# A minibinder against a Ketobacter peptidase domain

The target is a Peptidase S24/S26A/S26B/S26C domain-containing protein from Ketobacter sp.: MNVIERLIGIFKVNGKSMLPILAEGDFVITSRLLSKIRSNDLVVVEHPVYGRLVKRVLEVSNDNRLWLCGNNTSSLTPEKIGWINAEDIKGKVYFSIKK

The starting design is a 93-residue minibinder: DEEEEEKELKKFLRRLRAEIATLERARKRLKEEAEGDEEALKEIDKQYEEILTRILRKSGFPIYEVNALDEEDVLDEEEEEELERRLARRRRQ

Here is the predicted structure of the unmutated complex.
Amino acid sequence: MNVIERLIGIFKVNGKSMLPILAEGDFVITSRLLSKIRSNDLVVVEHPVYGRLVKRVLEVSNDNRLWLCGNNTSSLTPEKIGWINAEDIKGKVYFSIKK
Amino acid sequence: DEEEEEKELKKFLRRLRAEIATLERARKRLKEEAEGDEEALKEIDKQYEEILTRILRKSGFPIYEVNALDEEDVLDEEEEEELERRLARRRRQ
């Protein structure tokens, strides 16, 4: 795995908590080359407890931590997910691909 | 150097996005032509998925899985105990 593979990711989505914007079987393409992460961006993160997640950004703190949510009521709450440190961010979703 | 590598990666992303967009437009056109033909619609989706997978694999980047993480997929200790109690009751019936 080279440095380029750290900057771009291809992920297949499992689960329903990002419906209707991401459905099970969809793909997301992430990039770490994109600039600033903002509210309502989609991100892939490596959660210390729950593993690799795709979620929506609710809030970005002054020290660049992320407060995350799903896209519907089936998602874990932001409180259960917790703040995500910058080091755990795999990338910002550049675009998605519908199955 | 880093700047040139970054430019190459941005070009790659733009090309990939364009290729996928072309595939999606072809899928849409074929499904419009096949309106009402359920077998044709299923075949169109099957071919789309095969081509999409091939494009993604040829990119040279590995494909990983990511979880949207539904609340029901995360059982806590209390929820596991309740599930066990319910299963035990059903076995007695």
């Amino acid at each position: 795995m080279n440095v380029i593979e750290r900057l771009i990711g291809i992920f297949k989505v499992n689960g329903k908590s990002m419906l209707p914007i991401l459905a099970e079987g969809d793909f997301v393409i992430t990039s770490r080359l994109l600039s600033k992460i903002r509210s309502n961006d989609l991100v892939v993160v490596e959660h210390p407890v729950y593993g690799r997640l795709v979620k929506r950004v609710l809030e970005v703190s002054n020290d660049n931590r992320l407060w995350l949510c799903g896209n519907n009521t089936s998602s874990l709450t932001p409180e259960k997910i917790g703040w995500i440190n910058a080091e755990d961010i795999k990338g910002k979703v550049y675009f998605s691909i519908k199955k | 150097d880093e700047e040139e590598e970054e430019k190459e990666l941005k070009k790659f992303l733009r090309r990939l996005r364009a290729e996928i967009a072309t595939l999606e437009r072809a899928r849409k056109r074929l499904k419009e032509e096949a309106e009402g033909d359920e077998e044709a619609l299923k075949e169109i989706d099957k071919q789309y998925e095969e081509i999409l997978t091939r494009i993604l694999r040829k990119s040279g980047f590995p494909i990983y899985e990511v979880n949207a993480l539904d609340e029901e997929d995360v059982l806590d200790e209390e929820e596991e105990e309740e599930l066990e109690r319910r299963l035990a009751r059903r076995r007695r019936q």

The site includes a hydrophobic face, formed by target I8, I10, F27, I29, F95 and I97, which the binder's first two helices cover. Binder residues 64–67 form a strand that pairs with target I10–N14 and R52–V54, and the following loop reaches target S17 and S74.

All structures and effects on binding described here come from prediction, not from laboratory tests. Each step makes swaps in the template, the best binder so far, and is compared with it.

## The second helix, strand and adjoining loops

The first step is E49G+P62T. Binder E49 lies against target K99, and P62 grazes target I10. The result is a large predicted loss, with no reliable placement of the binder. Glycine may weaken the helix and losing proline may loosen the approach to the strand, but the effects cannot be separated.

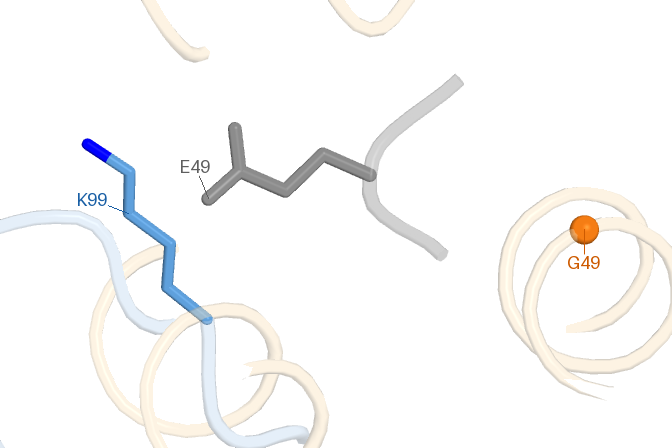
E49G is laid onto the earlier pose near target K99, with the old side chain gray, the new one orange and target residues blue. Dashes in these pictures mark polar contacts in a single prediction; the text goes by what most predictions agree on, which may be fewer bonds.

In E5A+L69Y, binder E5 starts against target I4, while L69 meets target Y50, L53 and L76 and hydrogen-bonds through its backbone to S17 and K55. The pair is computed to be unfavorable. A5 only brushes I4. Y69 keeps the hydrophobic partners, but the loop's hydrogen bonds rearrange and those to K55 disappear, suggesting that the ring displaces the backbone.

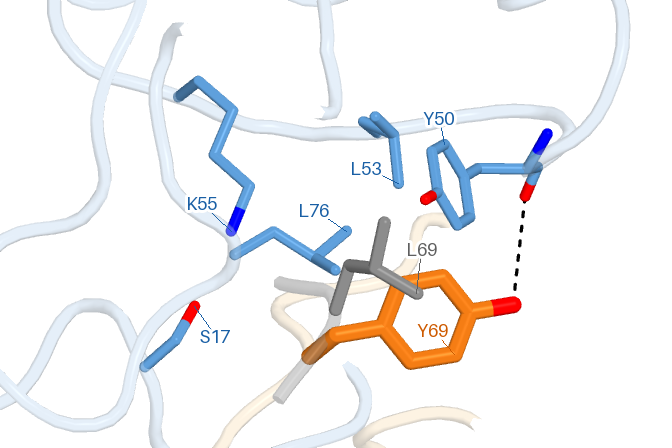
L69Y is shown with target S17, Y50, L53, K55 and L76.

Next comes N67Q+A68W. Binder N67 pairs with the backbone of target R52 and V54, and A68 nestles against target G15, S17 and M18. This variant is less likely to bind, by the model. Q67 now pairs with target K12, and W68 lies along K12–N14. The strand appears to slip out of register, perhaps because tryptophan cannot fit the alanine's space.

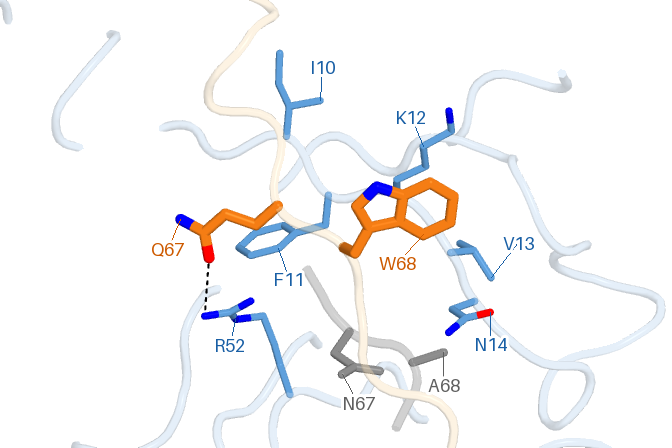
A68W and N67Q are shown with target I10–N14 and R52, the old binder laid onto the new pose.

L9Y+E49W+A68L alters binder L9, which touches target I4, L7, I8 and L33, together with E49 beside target K99 and A68 beside target M18. A large predicted loss follows, and the model finds no dependable arrangement for the complex. All three side chains grow, so crowding is plausible, though its location is unknown.

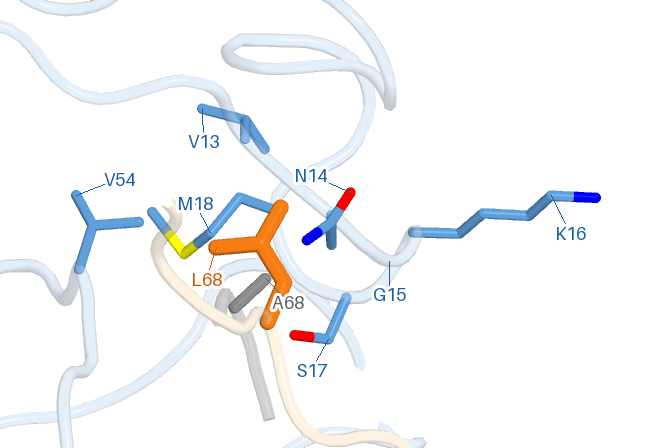
A68L is shown with target V13–M18 and V54.

## The outer helices

L9A+R86N shortens that same leucine and replaces binder R86, which has no lasting target contact. This brings a predicted gain and becomes the template. A9 retains the leucine's partners, while binder E5 leaves target I4 and forms a salt bridge with target R6. A smaller side chain may let the helix settle better, although R86N could also contribute.

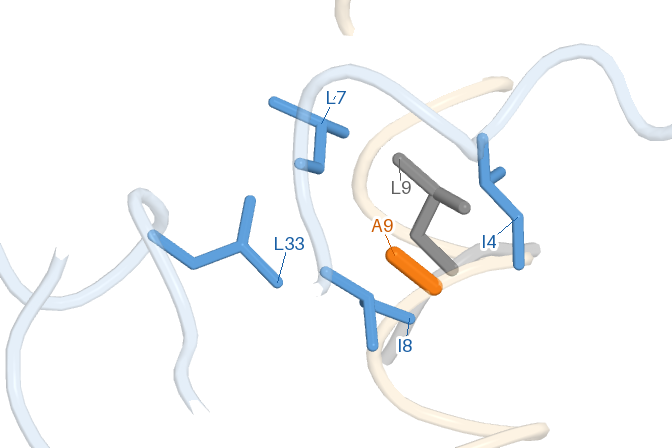
L9A is shown with target I4, L7, I8 and L33.

L83Q+R91F concerns the third helix, where binder L83 skims target V49 and R91 makes no regular contact. Predicted binding is essentially unchanged, and the template stays. Neither new residue engages the target, consistent with this helix being peripheral.

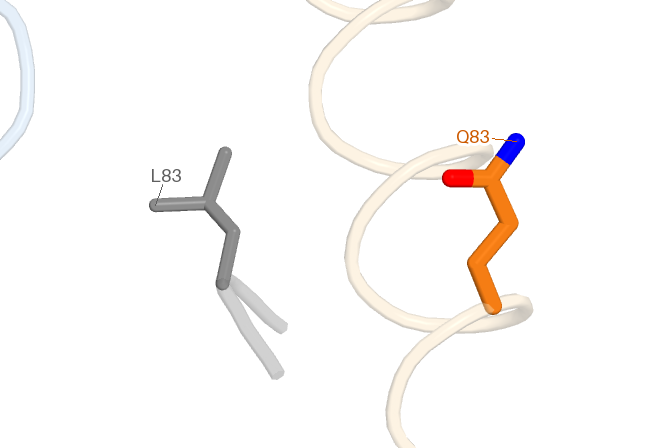
L83Q is shown with the old binder laid onto the new pose and no target residue near enough to draw.

## The hydrophobic face and strand

E5D+I63Y changes binder E5, which touches target V3 and pairs with R6, and I63, which rests on target I10 and F27. The model predicts a large loss. D5 preserves the salt bridge, and Y63 adds target K12 to its neighbors, but binder A9 loses target I4 and Y64 loses target R52. Tyrosine may be too bulky at the strand's entrance.

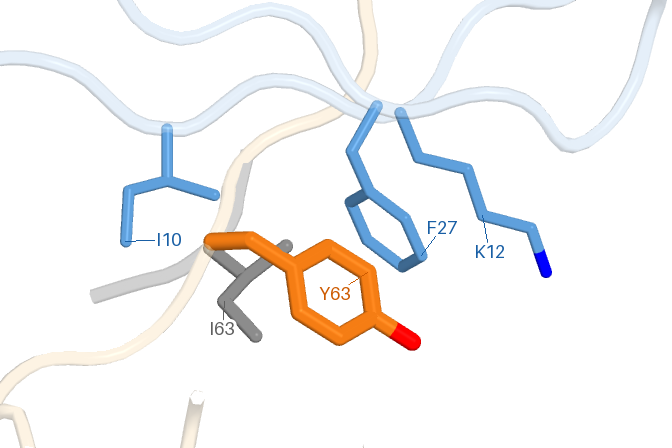
I63Y is shown with target I10, K12 and F27.

In E8F+S59H+E65L, binder E8 and S59 begin in marginal contact with target I4 and I10, respectively, and E65 hydrogen-bonds to target N14. The combination is computed to be unfavorable. F8 settles against I4, H59 makes no lasting contact, and L65 lies against target K12. Leucine cannot make the side-chain bond to N14, a possible cost that the added hydrophobic contact does not repay.

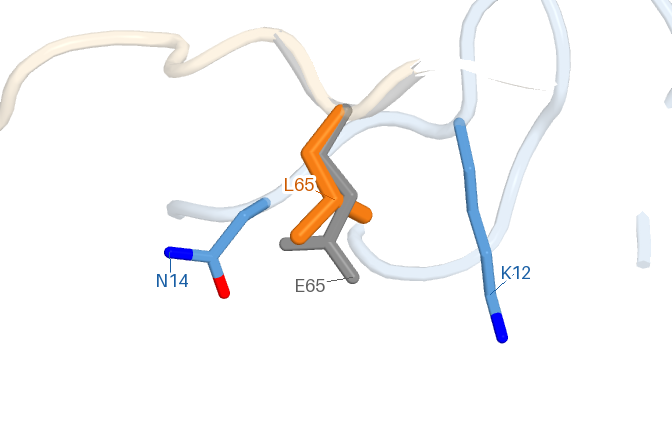
E65L is shown with target K12 and N14.

K10Y+R17I+L52W replaces binder K10, at the fringe of target L33; R17, against target Y94 and F95; and L52, against target F27 and I97. The variant is much less likely to bind, by the model. Y10 reaches target L34 and I17 keeps its partners, but W52 loses F27. Other helix contacts, including binder L16 with F95, also disappear, as though tryptophan were pushing the helices out of place.

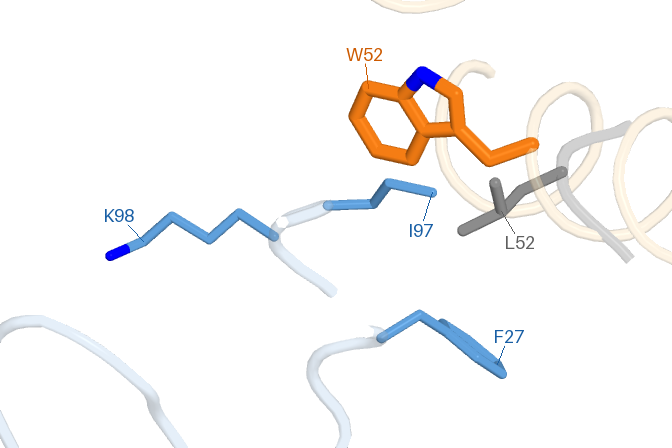
L52W is shown with target F27, I97 and K98.

The next step is E8R+F61V+V66A. Binder E8 grazes target I4, and F61 covers target I4, E5, I8 and I10. Binder V66 sits among target F11, V13, V44 and R52–V54. The outcome is a predicted gain, and all three swaps enter the template. R8 remains marginal, V61 lies against target G9 and I10, and A66 gives up V13 and L53 while keeping its backbone pairing with target K12 and N14. Relief of crowding could explain a gain with less contact, but no swap is tested alone.

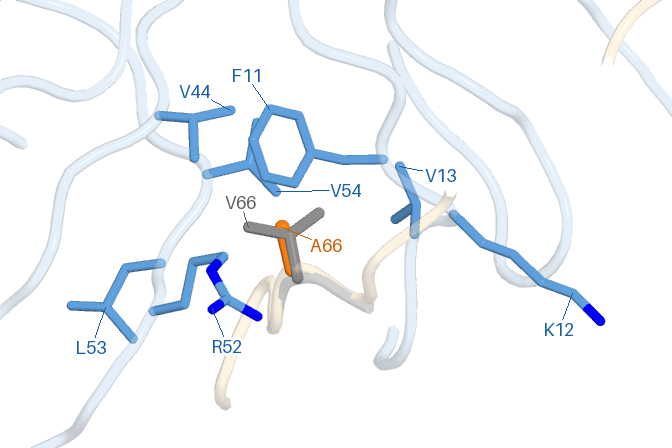
V66A is shown with target F11, K12, V13, V44 and R52–V54.

## The charged edges and neighboring aromatics

E5K+R17L+E71S involves binder E5 and E71, salt-bridged to target R6 and K80, respectively, and R17, which now rests on target F95. It gives a predicted loss. K5 puts a positive charge beside R6, while S71 trades its salt bridge for a hydrogen bond to target S74 and contact with L76. L17 touches target Y94 and F95. Poorer charge matching is the likeliest explanation.

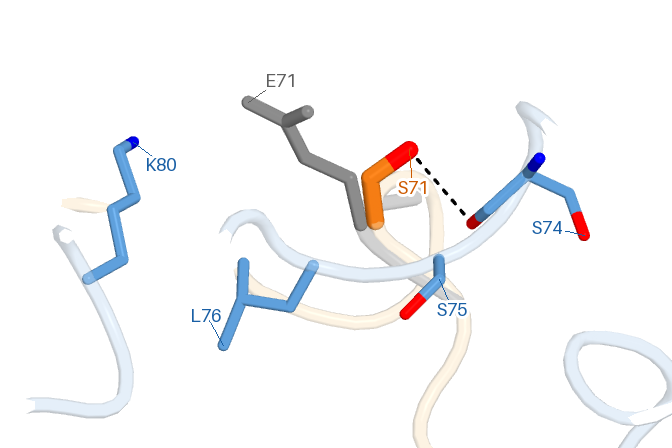
E71S is shown with target S74, S75, L76 and K80.

F12Y+V61F+Y64F changes binder F12, against target I4 and I8; V61, against target G9 and I10; and Y64, against target F11 and R52. It is computed to be strongly unfavorable. Y12 loses I4, F61 recovers its original contacts, and F64 preserves the tyrosine's. The salt bridge to target K80 also disappears. Y12 and F61 may crowd each other near I8, where a hydroxyl is also poorly suited.

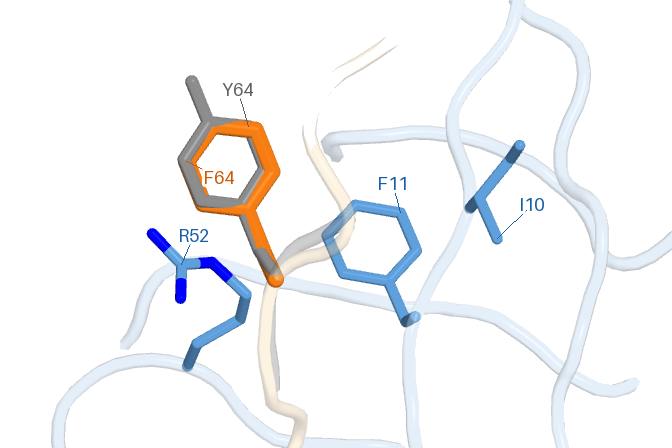
Y64F is shown with target I10, F11 and R52.

Y64F+L83A repeats the swap beside target F11 and R52, and shortens binder L83 near target V49. Predicted binding holds level, so the template is retained. F64 again keeps its contacts, and A83 meets target E79 and K80. The hydroxyl at 64 seems dispensable, which points to F12Y, V61F or both in the previous loss.

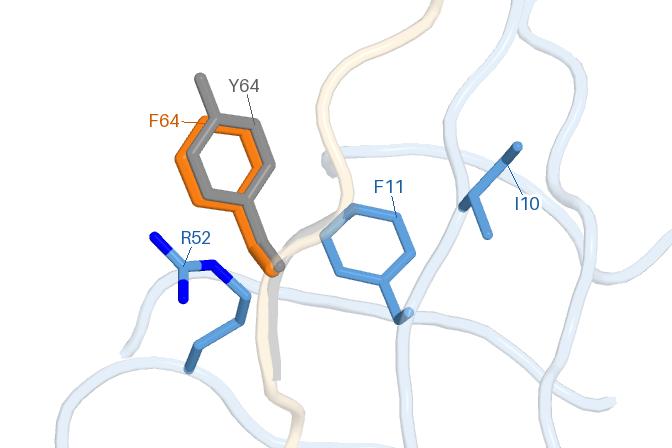
Y64F is shown beside target I10, F11 and R52.

## The helix contacts and strand hydrogen bonds

In Y48S+L52F+E65Q, binder Y48 initially hydrogen-bonds to the backbone of target K98 and leans on K99. Binder L52 touches target F27 and I97, and E65 bonds to target N14. The variant is less likely to bind, by the model. S48 no longer reaches the target, F52 loses F27 just as tryptophan did, and Q65 loses the N14 bond despite being polar. Any of these could contribute.

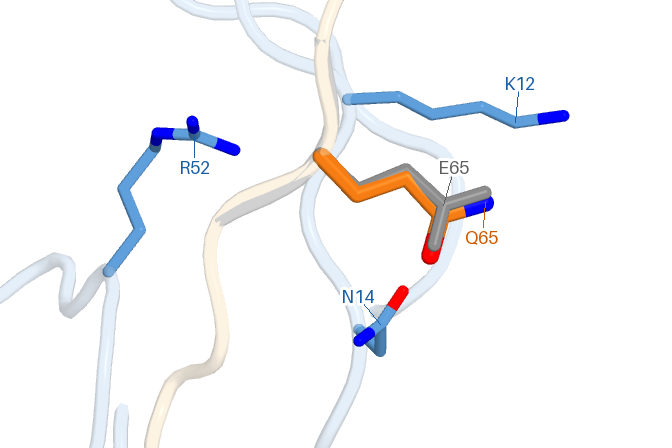
E65Q is shown with target K12, N14 and R52.

K10M+F12D+N67D alters binder K10, just touching target L33; F12, on target I4 and I8; and N67, paired with target R52 and V54. A predicted loss results. M10 gains firmer contact with L33 and D67 keeps the backbone pairing, but D12 loses I8. Placing a carboxylate against a hydrophobic patch is probably the main cost.

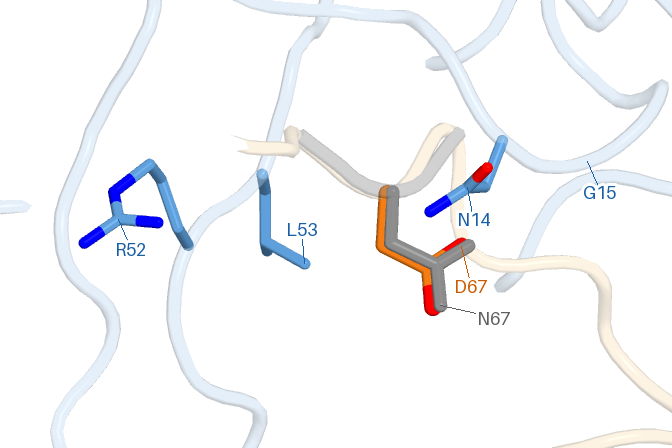
N67D is shown with target N14, G15, R52 and L53.

E6S+R17E changes binder E6, against target L33, and R17, against target F95. The pair is computed to be about neutral and is not adopted. S6 only brushes L33, while E17 still touches F95. Charge therefore seems unimportant at 17, and the earlier losses involving this position more plausibly arise from the accompanying swaps.

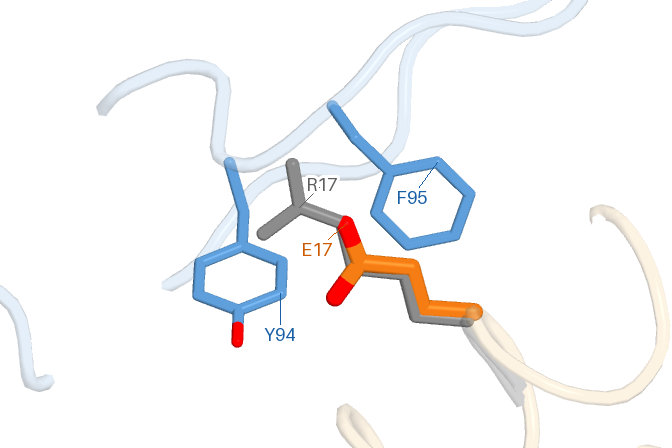
R17E is shown with target Y94 and F95.

L13M+E65Y+A66Q replaces binder L13, on target I8 and Y94; E65, bonded to target N14; and A66, enclosed by target F11, V44, R52 and V54. The predicted loss is large. M13 adds target I29 and F95, but Y65 loses the N14 bond and Q66 leaves F11 and V44. Backbone pairing also breaks between binder N67 and target V54, and between binder A68 and target N14. Glutamine is probably too long and polar for this pocket.

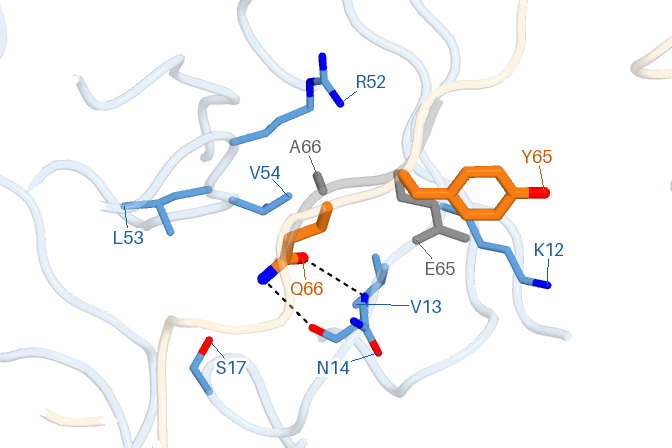
A66Q and E65Y are shown with target K12–N14, S17 and R52–V54.

## What the target asks of a binder

The best design carries E8R+L9A+F61V+V66A+R86N, a large predicted gain over the start, with a confidently modelled interface: DEEEEEKRAKKFLRRLRAEIATLERARKRLKEEAEGDEEALKEIDKQYEEILTRILRKSGVPIYEANALDEEDVLDEEEEEELERNLARRRRQ

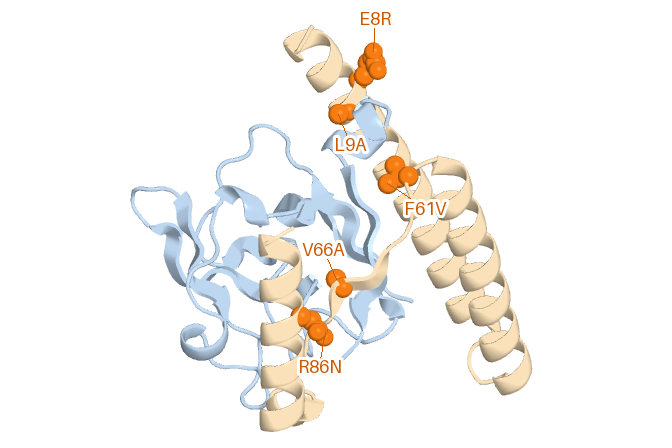
The final complex has the target in pale blue, the binder in pale orange and the changed side chains as orange spheres.

The predictions favor a strand at binder 64–67 that stays paired with both target segments, with an aromatic ring at 64, glutamate at 65 for target N14, and a small residue at 66. Alanine at 68 and leucine at 69 suit the loop beside target S17 and K55.

On the hydrophobic face, the favored design uses binder F12, L13, L16, I20, L52, L56 and I63, with compact residues at 9 and 61. At the edges, it keeps acidic residues at binder 5 and 71 for target R6 and K80, and binder Y48 for the backbone of target K98. Binder positions 6, 17, 83 and 91 appear tolerant.

Because the swaps come in groups, individual preferences remain inferences. On that basis, the predictions disfavor bulky rings at binder 52, 63, 68 and 69, polar groups at 12, a long polar side chain at 66, and positive charge facing target R6.